The carrier domain of the polyketide synthase GfsA, from Streptomyces halstedii, posed a problem of mixed chemistry. Its helices set hydrophobic side chains close to charged ones, so an antibody Fv had to cover the former without leaving the latter buried and unpaired.

Target sequence: QELLDFVCEHTAAVLGHSGAGMVDPGRGFLEAGVDSLAAVELRNRIGGVLGIRLSATLVFDYPSPVLLAGHIGEQL

Starting Fv: VH: QVQLVQSGAEVKKPGASVKVSCKASGYTFTSRYINWVRQAPGQGLEWMGDIDPEDGDTQYDKKFQGRVTMTRDTSISTAYMELSRLRSDDTAVYYCARPLGRTRGARVLFVWGQGTTVTVSS VL: DIQMTQSPSFLSASVGDRVTITCRASQGISNNLAWYQQKPEKAPKRLIYAADVLASGVPSRFSGSGSGTEFTLTISSLQPEDFATYYCQQHQSFPITFGQGTKLEIK

All structures and binding outcomes here were computed predictions, and none was measured. Residues are numbered sequentially along each chain; binder residues are marked VH or VL, and unmarked residues belong to the target.

## Trial 1: VH 106, VL 52

VH A106S/VL D52N replaced an alanine resting against Leu50 and an aspartate salt-bridged to Arg45. The pair was predicted to be advantageous and became the current lead. The serine kept the Leu50 contact and hydrogen-bonded to the Val49 backbone, while the asparagine hydrogen-bonded to Arg45. VH Val108 loosened from Val49. Either change could have supplied the gain.

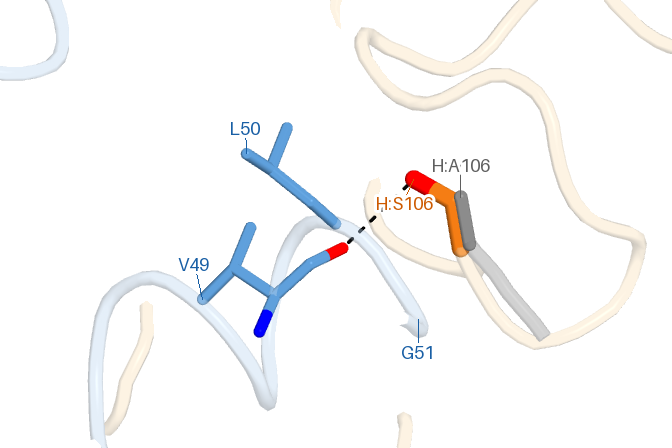
VH A106S beside Val49, Leu50 and Gly51, with the old side chain gray, the new orange and target residues blue. Dashes in these pictures mark polar contacts in a single prediction; the text follows the consensus of the predictions, so the two can differ.

## Trial 2: VH 108, VL 50

VH V108W/VL A50Y enlarged a valine that grazed Val49 and an alanine whose backbone hydrogen-bonded to Arg45. The predicted effect was strongly negative. Both rings reached Val49, and the tyrosine also met His10 and Arg45, but VH Arg102 lost Leu76 and VH Thr103 lost its bonds to the target backbone. The added bulk probably displaced CDR-H3.

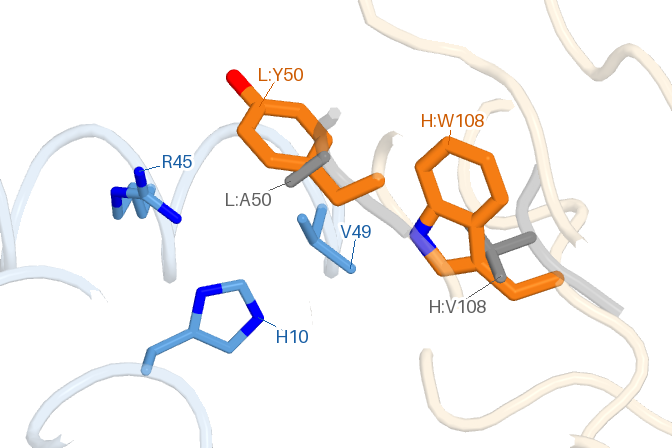
VH V108W/VL A50Y with His10, Arg45 and Val49.

## Trial 3: VH 108, VL 49

VH V108F/VL Y49E altered the same valine and a framework tyrosine that touched Phe6, His10 and Val49 and hydrogen-bonded to Glu9. This was predicted to be severely damaging. The phenylalanine met Val49, but VH Phe110 lost its contacts. The glutamate bonded to His10 yet lay near Glu9, suggesting charge repulsion.

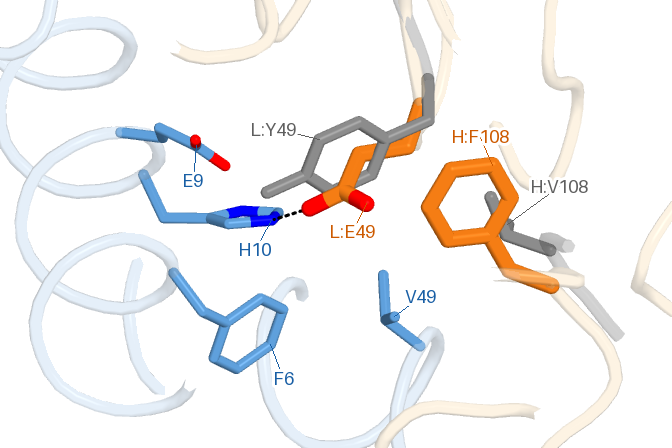
VH V108F/VL Y49E with Phe6, Glu9, His10 and Val49.

## Trial 4: VH 106, VL 50

VH S106Y/VL A50S changed the serine beside Val49 and Leu50 and the alanine bonded to Arg45. The combination was predicted to be highly deleterious. No reliable binding orientation emerged, so crowding by the tyrosine remained a conjecture.

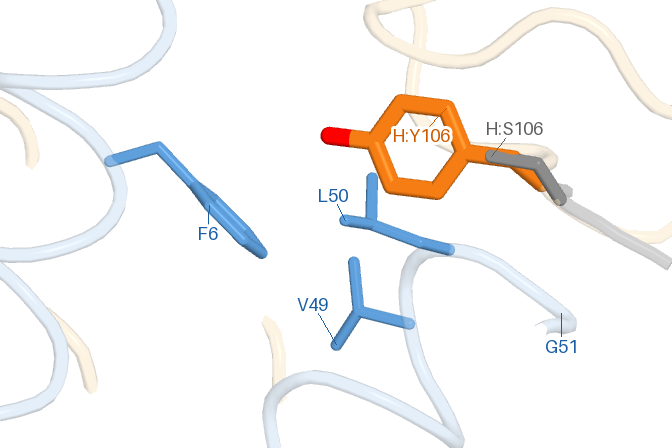
VH S106Y with Phe6, Val49, Leu50 and Gly51.

## Trial 5: VH 54, 105, 106, VL 31

In VH E54K/G105K/S106A with VL N31Y, the outgoing glutamate had no stable partner, the glycine skimmed Gly48 and Gly51, the serine bonded to Val49, and the asparagine grazed Arg45. The predicted effect was positive, and all four changes entered the current lead. The tyrosine lay against Arg45, the restored alanine kept only Leu50, and neither lysine gained a firm contact. VH Arg102 gained a backbone partner while VH Thr103 lost one. Aromatic rings pair well with arginine, making the tyrosine a plausible but unisolated contributor.

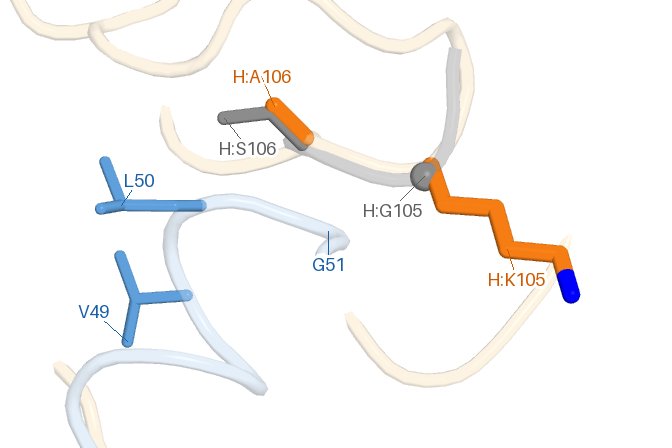
VH G105K/S106A with Val49, Leu50 and Gly51.

## Trial 6: VH 100, 110, VL 31, 52

VH L100H/F110Y with VL Y31Q/N52D replaced a leucine touching Glu2, Leu3, Phe6 and Leu50, a phenylalanine covering Phe6 and Val49, and two partners of Arg45. The set was predicted to be very damaging. The histidine bonded to Glu2 but lost both leucines, the new tyrosine touched only Glu2, and the glutamine scarcely reached Arg45. The aspartate regained its salt bridge, while that between VL Arg46 and Glu9 broke. Polar gains apparently could not repay the lost packing.

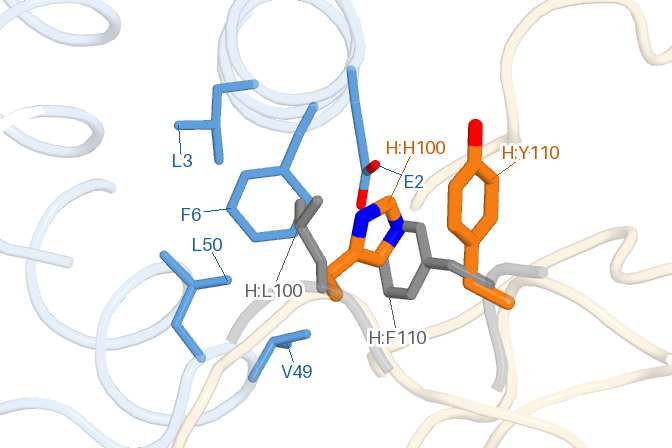
VH L100H/F110Y with Glu2, Leu3, Phe6, Val49 and Leu50.

## Trial 7: VL 31, 94

VL Y31N/F94S removed the tyrosine on Arg45 and a phenylalanine with no lasting target contact. The predicted effect was negative. The asparagine only brushed Arg45 and the serine found no partner, so losing the tyrosine ring was the likelier cause.

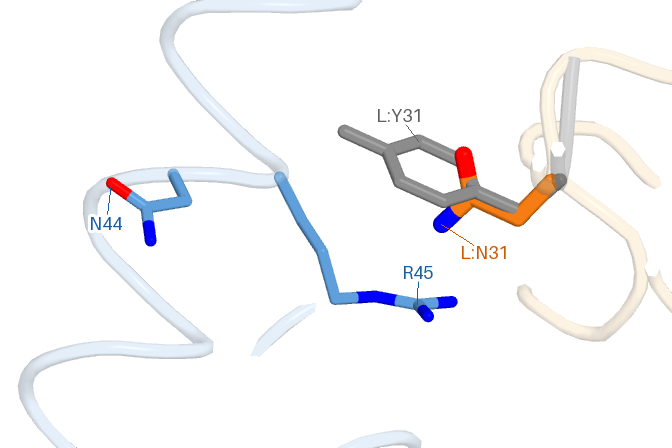
VL Y31N with Asn44 and Arg45.

## Trial 8: VH 100, VL 31

VH L100F/VL Y31D exchanged the leucine among Glu2, Leu3, Phe6 and Leu50 and the tyrosine on Arg45. Together they were predicted to be strongly deleterious. The aspartate formed a salt bridge with Arg45 and the phenylalanine kept the leucine's neighbours, but VH Arg102 left Leu76 and VH Ala106 left Leu50. The larger side chain may have lifted CDR-H3.

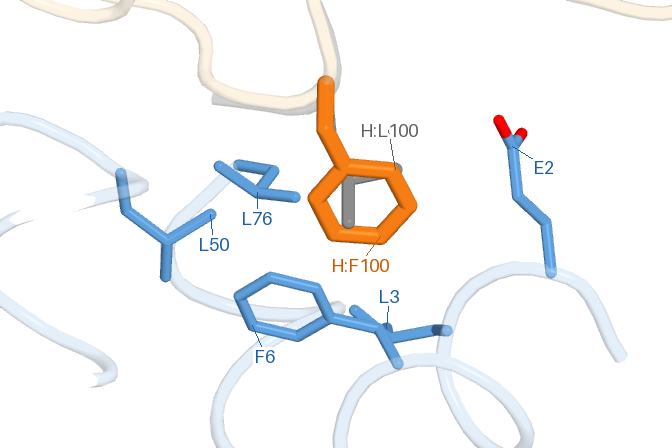
VH L100F with Glu2, Leu3, Phe6, Leu50 and Leu76.

## Trial 9: VH 52, VL 94

VH D52N/VL F94N changed two residues lacking consistent target contacts. Predicted to be slightly beneficial, both changes joined the current lead. Neither asparagine engaged the target, and VH Thr103 lost its packing against Gly51, so the contacts did not explain the gain.

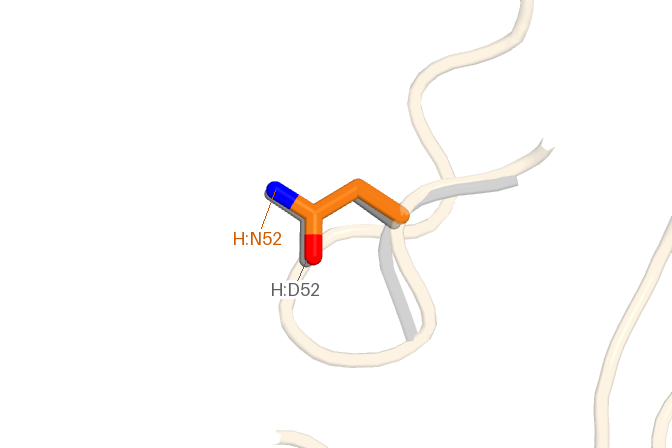
VH D52N, with no target residue near enough to draw.

## Trial 10: VL 32

VL N32K replaced a CDR-L1 asparagine that had no stable target partner. The predicted effect was slightly positive, and the change was kept. The lysine also stayed free. Elsewhere, VL Tyr49 gained a hydrogen bond to His10, VH Arg102 switched its bond from the Leu76 backbone to that of Gln75, and VL Asn52 released Arg45. Any benefit was presumably indirect.

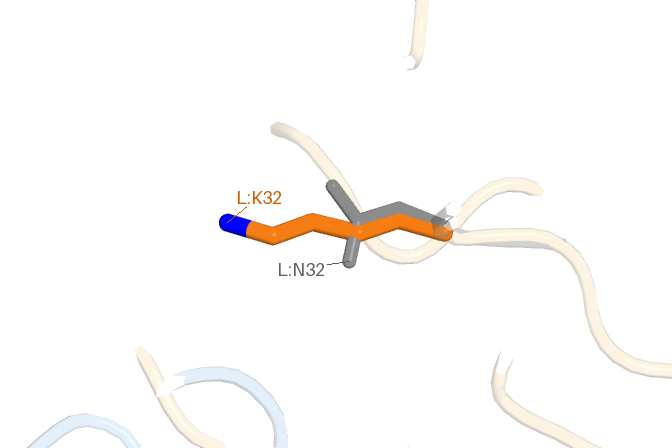
VL N32K, with no target residue within drawing range.

## Trial 11: VL 31, 32

VL Y31N/K32Y moved the tyrosine from its place against Arg45 to that of the free lysine. The shift was predicted to be deleterious. The new ring met Gly48, while the asparagine hardly reached Arg45. Although VL Asn52 bonded to Arg45 again, the ring seemed more useful on the arginine.

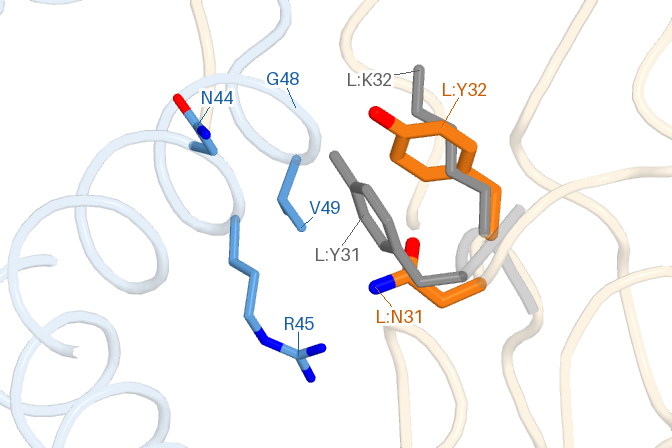
VL Y31N/K32Y with Asn44, Arg45, Gly48 and Val49.

## Trial 12: VH 105, VL 31, 49, 53

VH K105Q with VL Y31E/Y49F/V53N altered the lysine now against Gly51, the tyrosine on Arg45, the tyrosine bonded to Glu9 and His10, and a valine touching Glu9, His10 and Ala13. The predicted effect was sharply negative. The complex could not be modelled with confidence, though losing the VL Tyr49 hydroxyl and the valine's nonpolar surface may have contributed.

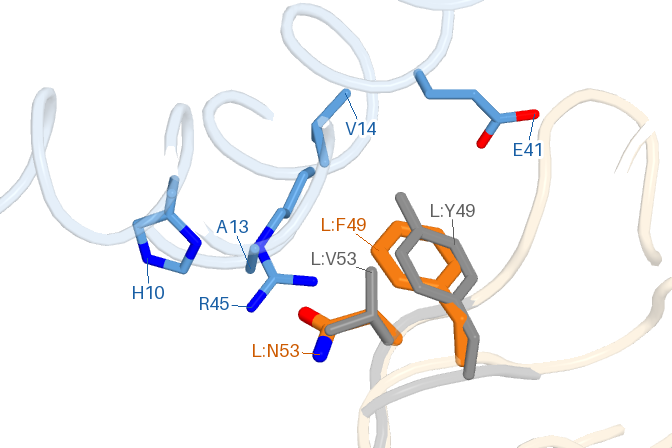
VL Y49F/V53N near His10, Ala13 and Arg45, with the old binder superimposed on the new pose.

## Trial 13: VH 100, VL 49, 53, 56

VH L100K with VL Y49T/V53T/S56R replaced the leucine and tyrosine on Phe6, the valine on Ala13, and a serine bonded to Glu9. These changes were predicted to be severely damaging. The binder's placement again became uncertain. A charge facing the hydrophobic patch was one of several possible causes.

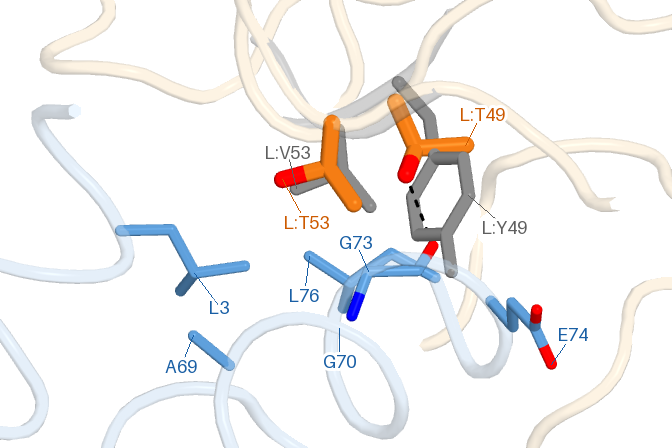
VL Y49T/V53T near Leu3, Gly73 and Leu76, with the old binder superimposed on the new pose.

## Trial 14: VL 56

VL S56H changed only that serine, which touched Asp5 and held Glu9 through both backbone and side chain. It was predicted to be damaging. Histidine retained Asp5 and the backbone bond but lost the side-chain bond, and contacts elsewhere with His10, Gly51 and Gln75 lapsed. A small hydroxyl group probably suited the Glu9 carboxylate better.

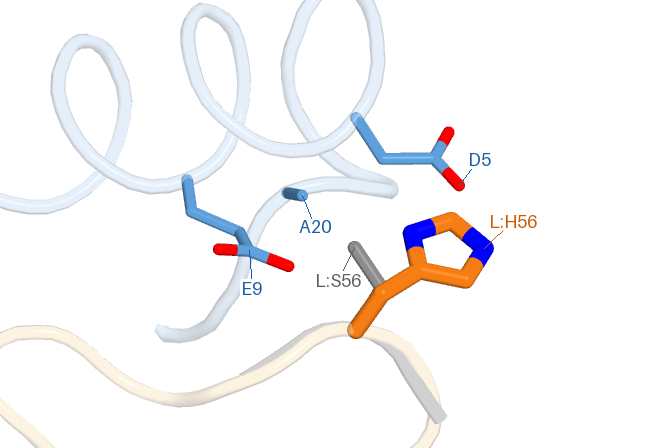
VL S56H with Asp5, Glu9 and Ala20.

## Trial 15: VL 50, 53

VL A50R/V53W enlarged the alanine bonded to Arg45 and the valine against Glu9, His10 and Ala13. The pair was predicted to be highly deleterious. No dependable arrangement resulted, leaving crowding and repulsion from Arg45 as possibilities only.

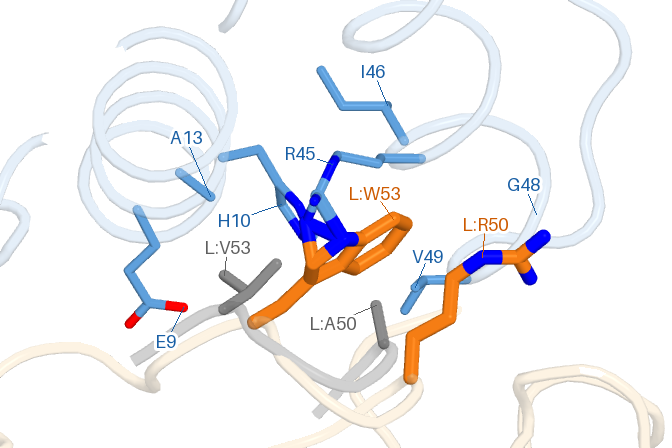
VL A50R/V53W with Glu9, His10, Ala13 and Arg45.

## What the predictions favored

The best design came from trial 10 and was predicted to bind far better than the start. It carried VH D52N/E54K/G105K and VL N31Y/N32K/D52N/F94N.

Final Fv: VH: QVQLVQSGAEVKKPGASVKVSCKASGYTFTSRYINWVRQAPGQGLEWMGDINPKDGDTQYDKKFQGRVTMTRDTSISTAYMELSRLRSDDTAVYYCARPLGRTRKARVLFVWGQGTTVTVSS VL: DIQMTQSPSFLSASVGDRVTITCRASQGISYKLAWYQQKPEKAPKRLIYAANVLASGVPSRFSGSGSGTEFTLTISSLQPEDFATYYCQQHQSNPITFGQGTKLEIK

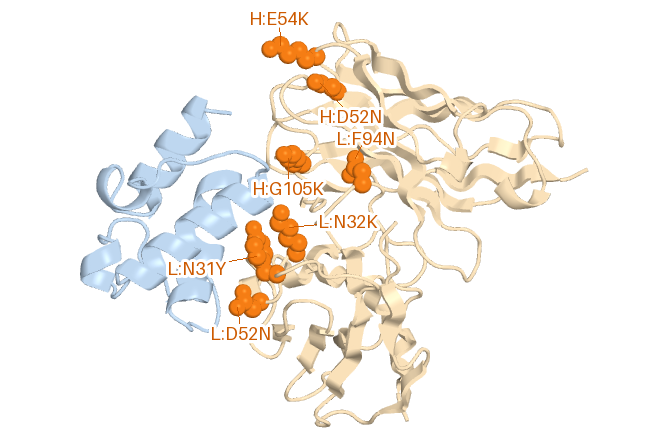
The final complex, with the target pale blue, the binder pale orange and side chains that differ from the start as orange spheres.

The predictions favored hydrophobic cover for Leu3, Phe6, Val49 and Leu50, supplied by VH Leu100, Phe110 and the small Ala106, together with VL Tyr49. Polar partners surrounded this patch: VH Arg98 for Glu2; VL Arg46, Tyr49 and Ser56 for Glu9; and VH Arg102 and Thr103 for the target backbone. Beside Arg45, designs with VL Tyr31 fared better than those with an amide or acid there.

The predictions disfavored extra bulk at VH 100, 106 and 108 and VL 50, 53 and 56, polar replacements for VH Leu100 or VL Val53, and an acid next to Glu9. Except at VL 56, these warnings rested on combined changes, so individual blame remained an inference.